Researcher: The surface this minibinder covers is a patch of loops, strands and helix, rich in acidic side chains and broken up by two tryptophans and a leucine. It belongs to a DUF6630 domain-containing protein from Candidatus Collierbacteria.

The target sequence is: MRLTQSERKAIFDQALGANKSFGVDWNFDAEDVAFNIKQVVPHLDINGVRPKQINGDWIEIVTIEGKDYQFNLDSEIKPLEIVGKANLHLKSTGQTFVLFDSKDDEYCFILISLSELPEYLEKGFIEI

The starting binder is: QSFEEAQFLLYQEYKQKKKEQRALSKETGASSEERRAAQKQIFEEFLEKMRELEEKHEEEQRQ

Structure prediction before any mutation:
């Protein structure tokens, strides 16, 4: 059964108290998004580095488990893109983030077990 | 080293300006469109300052 917006927000807020979720503004830099992921998943080898210029574009790099991922500095969906790459690595330990659509400029993510994913999707959370 | 330090300082300035603008936008109740426009202006200013720094560095390398 799909939940209401308020019911999903309550789930996000409860997960926040349990250190299983985080919210970041759309324009947070990659270092800050990576830091937030690290606080929820402290054993994940993830870090952001300062941006550099590649072929005339400013690029941020996040290293996850030894693999480098590049993101445009001005991307308006960068938090979603970074968490998507983190999910590729989290699946090996049976975990994933899902998105709570805040209906605003904040991206809100909840860490769940993969076994819970069908239930969260039914409730109206968004797969990344 | 001095060039890389200057780039780092410009990037830190950019980060700080974004943070300050987010706080201002919350205080003023800015719309999403207004918030995005203000942040894009801050990014464009960062690009211009970085371009100026790169031109200065290239000129120094020609000496």
């Amino acid at each position: 059964m799909r939940l209401t917006q308020s019911e999903r927000k309550a789930i996000f807020d409860q997960a926040l108290g349990a250190n299983k979720s985080f919210g970041v503004d759309w324009n947070f830099d990659a270092e800050d998004v990576a830091f937030n992921i690290k606080q929820v998943v402290p054993h994940l080898d993830i870090n952001g580095v300062r941006p550099k210029q590649i072929n005339g574009d400013w690029i941020e790099i996040v290293t996850i488990e030894g693999k480098d991922y590049q993101f445009n500095l001005d991307s308006e969906i960068k938090p979603l893109e970074i968490v998507g790459k983190a999910n590729l690595h989290l699946k090996s330990t049976g975990q994933t983030f899902v998105l709570f659509d805040s209906k605003d400029d904040e991206y809100c993510f909840i860490l769940i077990s993969l076994s819970e994913l069908p239930e969260y999707l039914e409730k109206g959370f968004i797969e990344i | 080293q001095s060039f890389e330090e200057a780039q780092f300082l410009l990037y830190q300035e950019y980060k700080q300006k974004k943070k300050e603008q987010r706080a201002l936008s919350k205080e003023t109740g800015a719309s999403s469109e207004e918030r995005r426009a203000a942040q894009k202006q801050i990014f464009e200013e960062f690009l211009e300052k970085m371009r100026e720094l790169e031109e200065k560095h290239e000129e120094e390398q020609r000496q």

How do the two fit together?

Modeller: The binder has 63 residues and lays two helices on that patch. The first runs past target Pro51, Asp29 and Asn27, and the second past target Asp105, Trp26, Leu73 and Trp58. All structures and outcomes here are computed predictions, not measurements.

Researcher: The first step mutates the binder with Glu4Asp and Tyr14Phe. What happens?

Modeller: The pair ties with the starting design in silico, so the start remains our baseline, the best design so far. Binder Glu4 only grazes target Arg50, and the shorter aspartate has no stable partner. Position 14 rests against target Leu73 with either ring, which suggests that the tyrosine hydroxyl adds little.

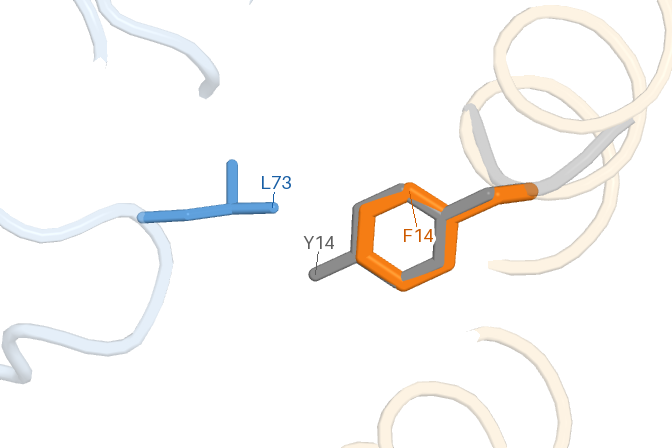
Tyr14Phe beside target Leu73, with the old side chain gray, the new one orange and the target's residues blue. Only one of the repeated predictions is pictured each time, with dashes for its possible hydrogen bonds; a bond that most other predictions lack is treated as absent in the text.

Researcher: What about Gln12Arg with Met50Gln?

Modeller: This variant outperforms the baseline in silico, and both mutations are carried forward. Position 12 has no lasting target contact before or after, and glutamine at 50 leans on target Trp58 as methionine does. One turn along, binder Glu54 gains a hydrogen bond to target Gln53. That bond may help, but neither mutation can be credited alone.

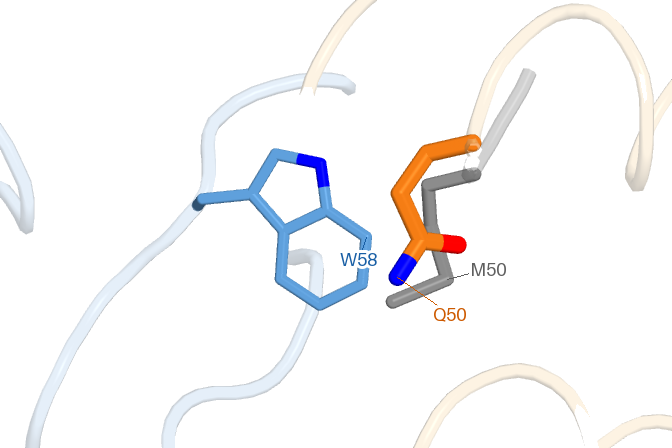
Met50Gln next to target Trp58.

Researcher: And Lys15Asn, in the first helix?

Modeller: It underperforms in silico and is dropped. The lysine forms salt bridges with target Glu31 and Asp32, whereas asparagine sits against target Asp29 and hydrogen-bonds to it. That small polar contact apparently does not repay the loss of two charge pairs.

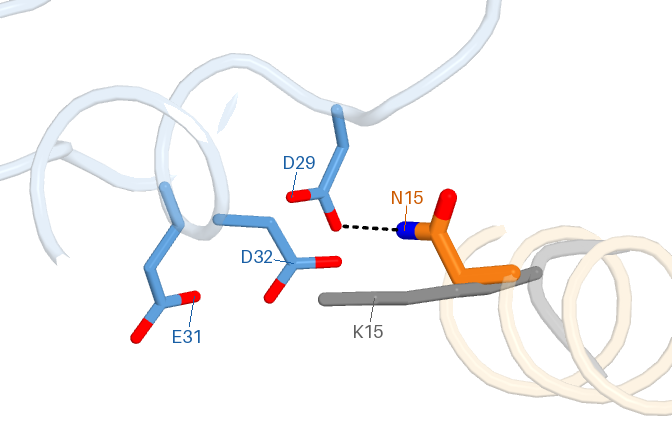
Lys15Asn with target Asp29, Glu31 and Asp32.

Researcher: How do Phe8Tyr, Leu10Ile and Lys19Arg fare together?

Modeller: In silico they outperform the baseline, and all three join it. The ring at 8 still lies against target Arg50, while positions 10 and 19 have no consistent target contact in either form. Binder Gln7 newly settles against target Trp58, so the first helix may sit a little better, though the responsible mutation is unclear.

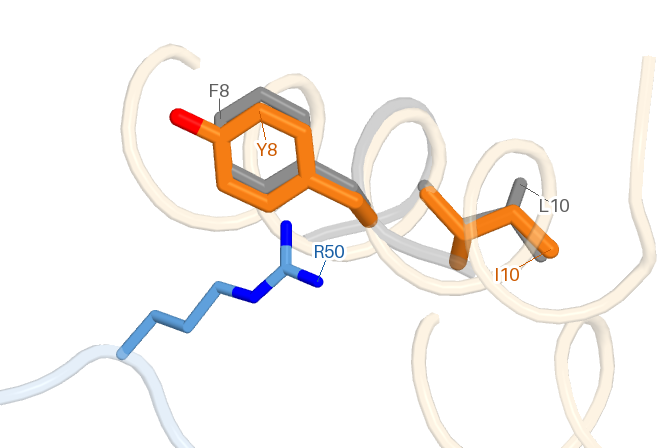
Phe8Tyr and Leu10Ile, shown with target Arg50.

Researcher: What does Gln39Asn do in the second helix?

Modeller: It underperforms by a wide margin in silico, so glutamine stays. Binder Gln39 touches target Trp26 and Asn27 and hydrogen-bonds to the latter. Asparagine, one methylene shorter, keeps only the tryptophan contact. Other contacts rearrange, with target Asp29 trading its salt bridge from binder Lys18 to Lys15. The amide probably needs glutamine's reach to fit this loop.

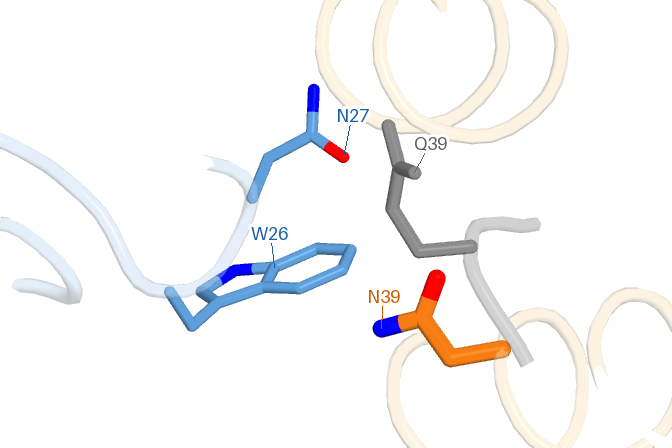
Gln39Asn beside target Trp26 and Asn27.

Researcher: The next step combines Lys18Leu and Ser32His.

Modeller: That combination falls well short, underperforming in silico, and is discarded. Binder Lys18 hydrogen-bonds to the backbone of target Asn27 and pairs with target Asp29, while leucine merely rests on that asparagine. Histidine at 32 gives up serine's hydrogen bond to target Asp105 and just brushes target Glu76. Binder Arg36 also loses its bridge to target Asp105, so the cost could come from either helix.

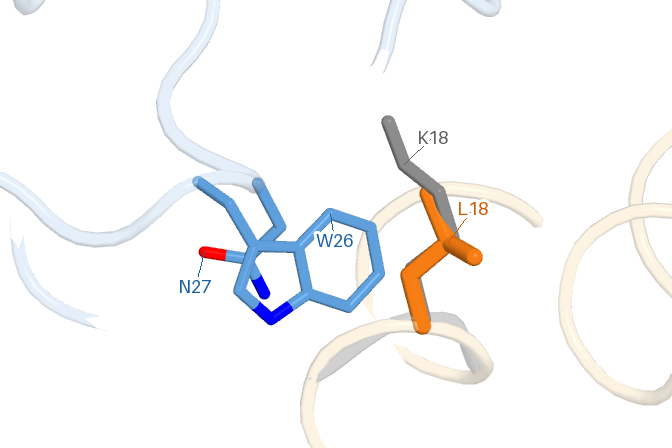
Lys18Leu near target Trp26 and Asn27, with the old binder laid onto the new pose.

Researcher: And Phe46Val by itself?

Modeller: Valine underperforms severely in silico, and phenylalanine is retained. The ring spans target Trp58 and Leu73, a hydrophobic patch on this acidic surface. The variant cannot be placed reliably on the target, so its contacts are unknown. A small, branched side chain plausibly cannot fill the same space.

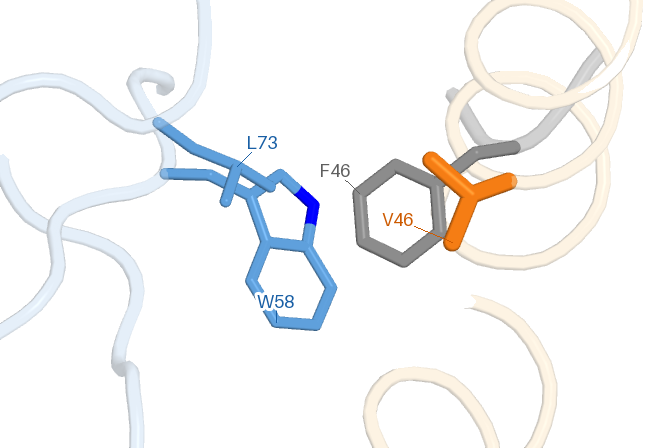
Phe46Val with target Trp58 and Leu73.

Researcher: What comes of Lys18Arg, Arg36Gln and Phe43Met?

Modeller: The trio underperforms in silico and is left behind. Arginine at 18 reaches target Trp26, Asn27 and Asp74, and methionine at 43 preserves the contacts with target Leu73 and Asp74. Glutamine at 36, however, loses arginine's packing against target Trp26 and its salt bridges to target Glu76 and Asp105. The binder shifts, and its Lys15 parts from target Glu31 and Asp32. Lost charge pairing is a likely cause, though no mutation is isolated.

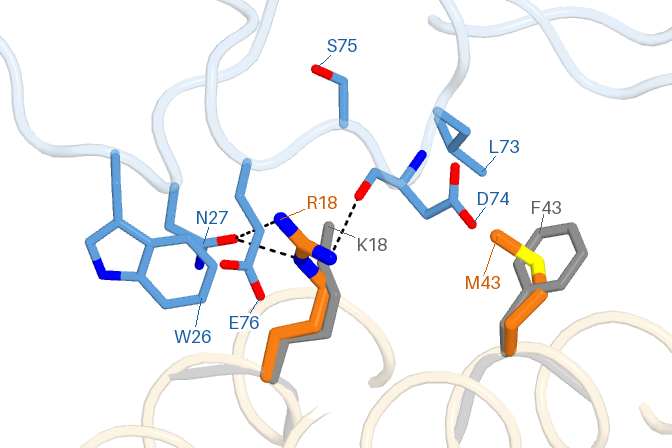
Lys18Arg and Phe43Met near target Trp26, Asn27, Leu73 and Asp74, with the old binder overlaid on the new pose.

Researcher: How about Tyr8Leu, Lys15Pro and Glu54Arg?

Modeller: In silico this set underperforms heavily, and the baseline stands. In the baseline, position 8 touches target Arg50, position 15 pairs with target Glu31 and Asp32, and position 54 hydrogen-bonds to target Gln53. The variant has no trustworthy docked arrangement to compare. Proline is a natural suspect because it interrupts a helix's backbone hydrogen bonds, but the other mutations may contribute.

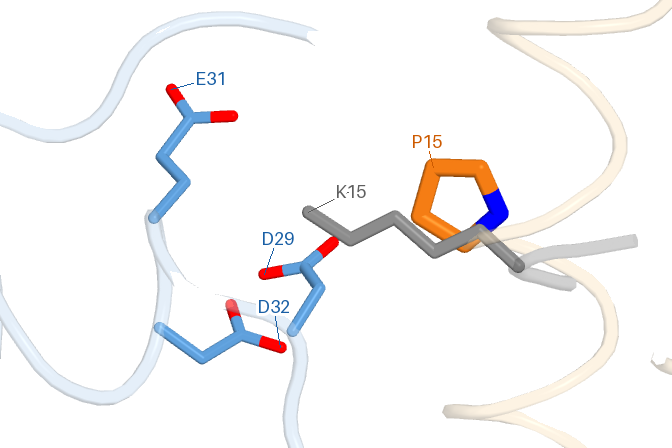
Lys15Pro beside target Asp29, Glu31 and Asp32.

Researcher: What happens with Lys15Leu?

Modeller: Leucine outperforms lysine in silico and enters the baseline. It trades the salt bridges to target Glu31 and Asp32 for packing against target Asp29. Binder Tyr11 moves from that aspartate to target Glu60, where it packs and hydrogen-bonds, and binder Tyr8 moves from target Arg50 to Pro51. Asparagine at 15 also touches target Asp29 yet underperforms, so removing the charge is not enough. Leucine's nonpolar bulk and preference for helices may be what reseat the tyrosines.

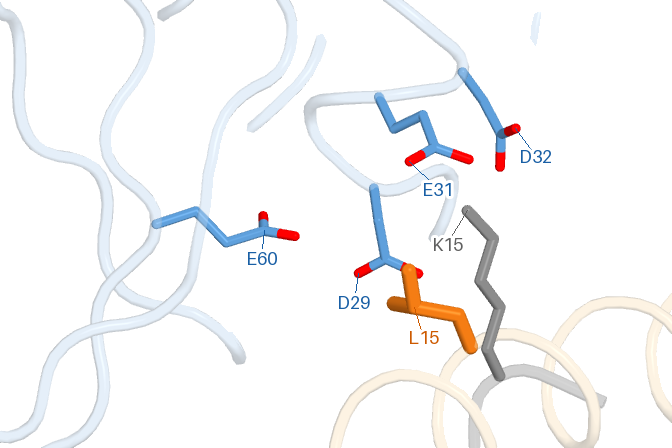
Lys15Leu among target Asp29, Glu31, Asp32 and Glu60.

Researcher: And Gln21Asn, further along that helix?

Modeller: It underperforms sharply in silico and is not kept. Neither side chain holds a steady contact with the target, so local contacts do not explain the result. Further away, binder Tyr8 returns from target Pro51 to Arg50 and binder Tyr11 loses target Glu60, but the link to position 21 is unclear.

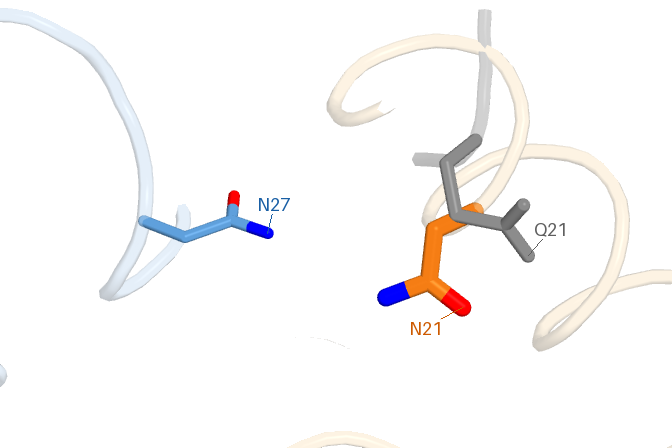
Gln21Asn, shown with target Asn27.

Researcher: The next step brings Glu13Gln, Lys18Val and Glu20Ala.

Modeller: The result is level with the baseline in silico, and none is adopted. Positions 13 and 20 have no regular target partner either way. Valine at 18 only skims target Asn27, giving up lysine's backbone hydrogen bond there and its bridge to target Asp29. It also removes a positive charge near target Lys78, which may offset those losses.

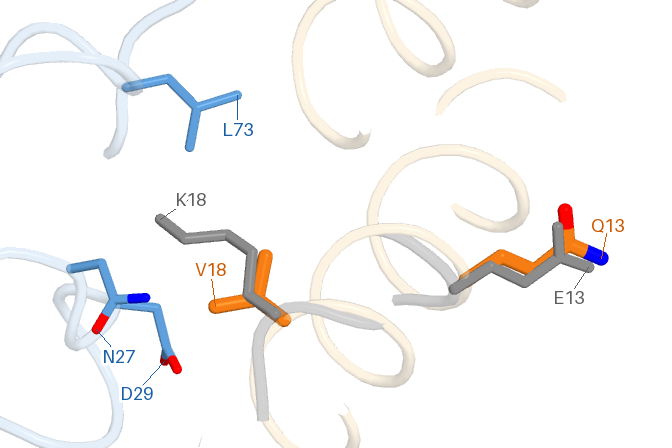
Lys18Val and Glu13Gln with target Asn27, Asp29 and Leu73.

Researcher: What does Lys18Val do alone?

Modeller: It too roughly matches the baseline in silico, so lysine remains. Valine lies against target Asn27 without lysine's polar bonds, and binder Arg22 switches its salt bridge from target Asp32 to Asp25. The lysine therefore seems replaceable in this baseline, despite its many contacts.

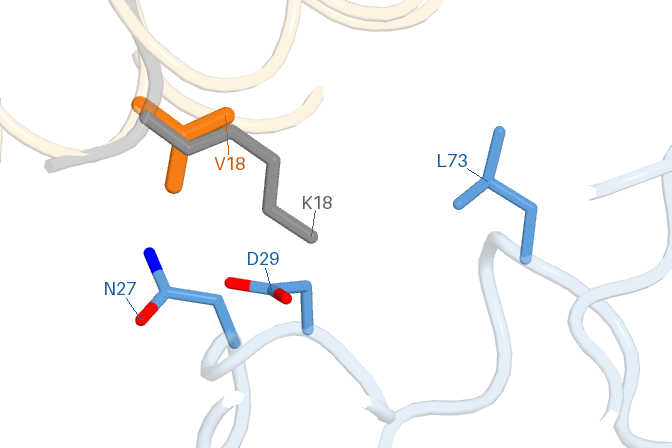
Lys18Val near target Asn27, Asp29 and Leu73.

Researcher: How does Phe43Val with Phe46His compare?

Modeller: The pair greatly underperforms in silico, and both phenylalanines stay. Valine at 43 still touches target Asp74, and histidine at 46 still touches target Trp58, but both lose target Leu73. A smaller side chain and a more polar ring probably cover that leucine poorly, though their shares cannot be separated.

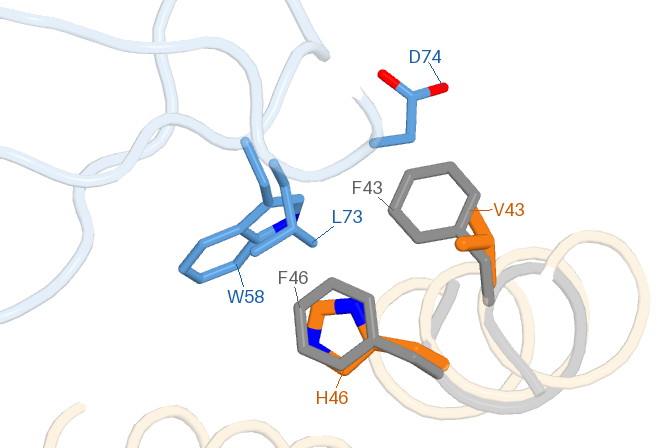
Phe46His and Phe43Val beside target Trp58, Leu73 and Asp74.

Researcher: And Lys18Arg, Arg19Lys and Gln39Asn together?

Modeller: They underperform by a large margin in silico and are set aside. The binder shifts, with arginine at 18 lying on target Trp26 in place of lysine's bonds to target Asn27 and Asp29. Binder Arg19 bridges target Glu31 and Asp32 in the current baseline, whereas lysine there only grazes target Asn27. Position 39 goes from light contact with target Trp26 and Asn27 to packing on the tryptophan alone. Gln39Asn is costly by itself in an earlier baseline, so it may account for part of this.

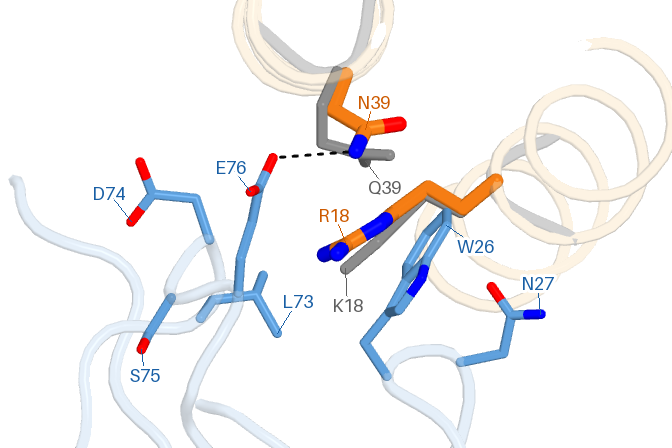
Lys18Arg and Gln39Asn near target Trp26, Asn27 and the Leu73 to Glu76 stretch, with the old binder superimposed on the new pose.

Researcher: What about Glu54Gln and Glu55Ala?

Modeller: Performance in silico is essentially unchanged, and the baseline holds. Glutamine at 54 reduces the hydrogen bond with target Gln53 to a glancing touch, and position 55 has no settled contact as either residue. That hydrogen bond appears to matter little here.

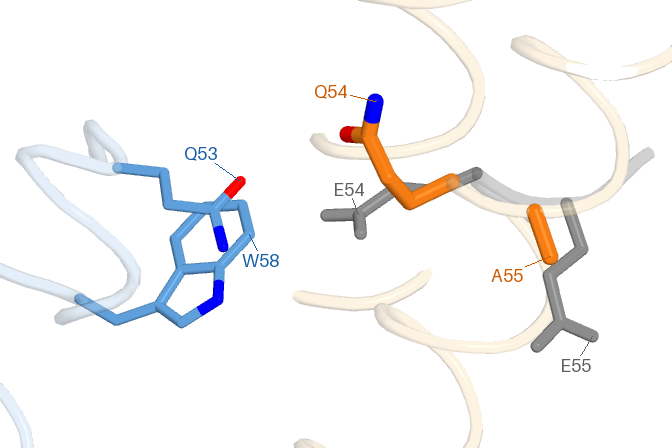
Glu54Gln and Glu55Ala with target Gln53 and Trp58.

Researcher: Next come Arg19His, Arg22Ser and Phe46His.

Modeller: This variant underperforms drastically in silico and goes no further. It removes the arginine at 19 that pairs with target Glu31 and Asp32, and the one at 22 that lies across target Asp25, Asn27 and Phe28 while bridging to Asp32. It also alters the ring facing target Trp58 and Leu73. No dependable pose emerges, so lost charge and lost hydrophobic packing both remain possible causes.

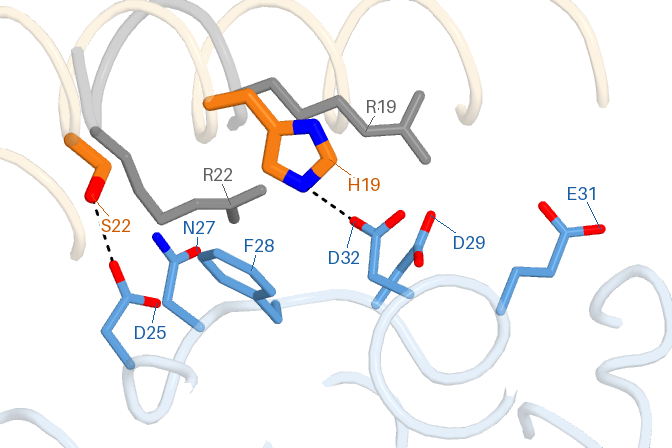
Arg22Ser and Arg19His with target Asp25, Asn27, Phe28, Glu31 and Asp32.

Researcher: What does Arg36Glu do?

Modeller: In silico, glutamate strongly underperforms arginine, which keeps its place. Binder Arg36 lies against target Trp26 and pairs with target Glu76. Glutamate holds neither contact, and the binder shifts. A shorter, negative side chain is probably repelled by these acidic loops, and the loss of contacts with neutral glutamine as well suggests that arginine itself is useful.

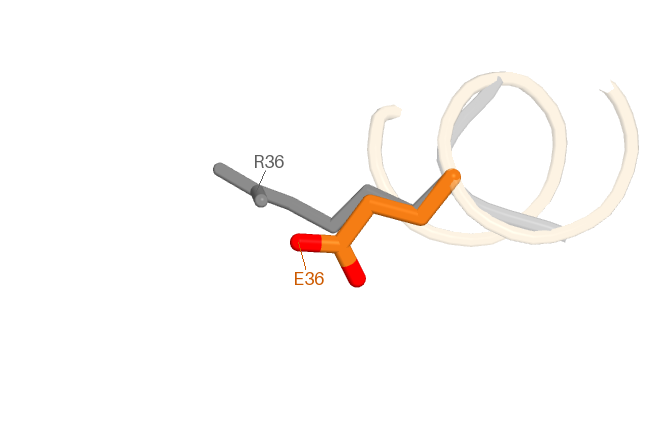
Arg36Glu, with the old binder laid onto the new pose and no target residue close enough to be drawn.

Researcher: And Arg12Glu?

Modeller: It underperforms the baseline by a long way in silico and is rejected. Binder Arg12, which has no stable partner when first introduced, bridges to target Glu31 in this baseline. Glutamate loses that contact, while binder Tyr8 leaves target Pro51 and binder Tyr11 stops packing against target Glu60 and Leu73. Charge repulsion may be unsettling the first helix.

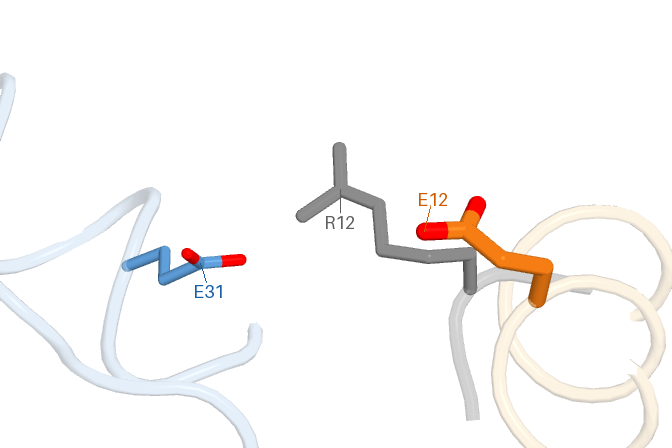
Arg12Glu beside target Glu31.

Researcher: Which design is best overall?

Modeller: It is the one carrying Phe8Tyr, Leu10Ile, Gln12Arg, Lys15Leu, Lys19Arg and Met50Gln. It far outperforms the start in silico, and its interface is predicted with confidence.

Its sequence is: QSFEEAQYLIYREYLQKKREQRALSKETGASSEERRAAQKQIFEEFLEKQRELEEKHEEEQRQ

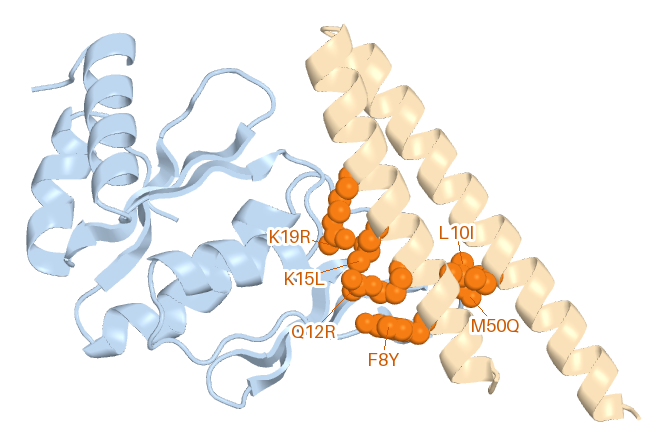
The whole final complex, with the target pale blue, the binder pale orange and the side chains that differ from the start as orange spheres.

Researcher: So what does this target want from a binder?

Modeller: The predictions favor large hydrophobic rings over the target's nonpolar patch and long positive side chains along its acidic parts. Binder Phe46 covers target Trp58 and Leu73, with Phe43 beside it, although only position 46 is tested alone. Binder Arg36 suits target Trp26 and Glu76, and binder Arg12 suits target Glu31. The arginines at 19 and 22 add further charge pairs, with support only from combined mutations.

Positive charge is not preferred everywhere. At binder position 15 the predictions favor leucine over lysine or asparagine, accompanied by binder Tyr8 on target Pro51 and binder Tyr11 on target Glu60. They also favor glutamine over asparagine at 21 and 39, even though neither makes much contact in the final design. There is some freedom, since phenylalanine at 14, valine at 18 and glutamine at 54 are tolerated.

For predicted binding, the things to avoid are acidic residues at 12 and 36, a small side chain at 46, shortened amides at 21 and 39, and probably a polar ring at 46 or a proline within the first helix.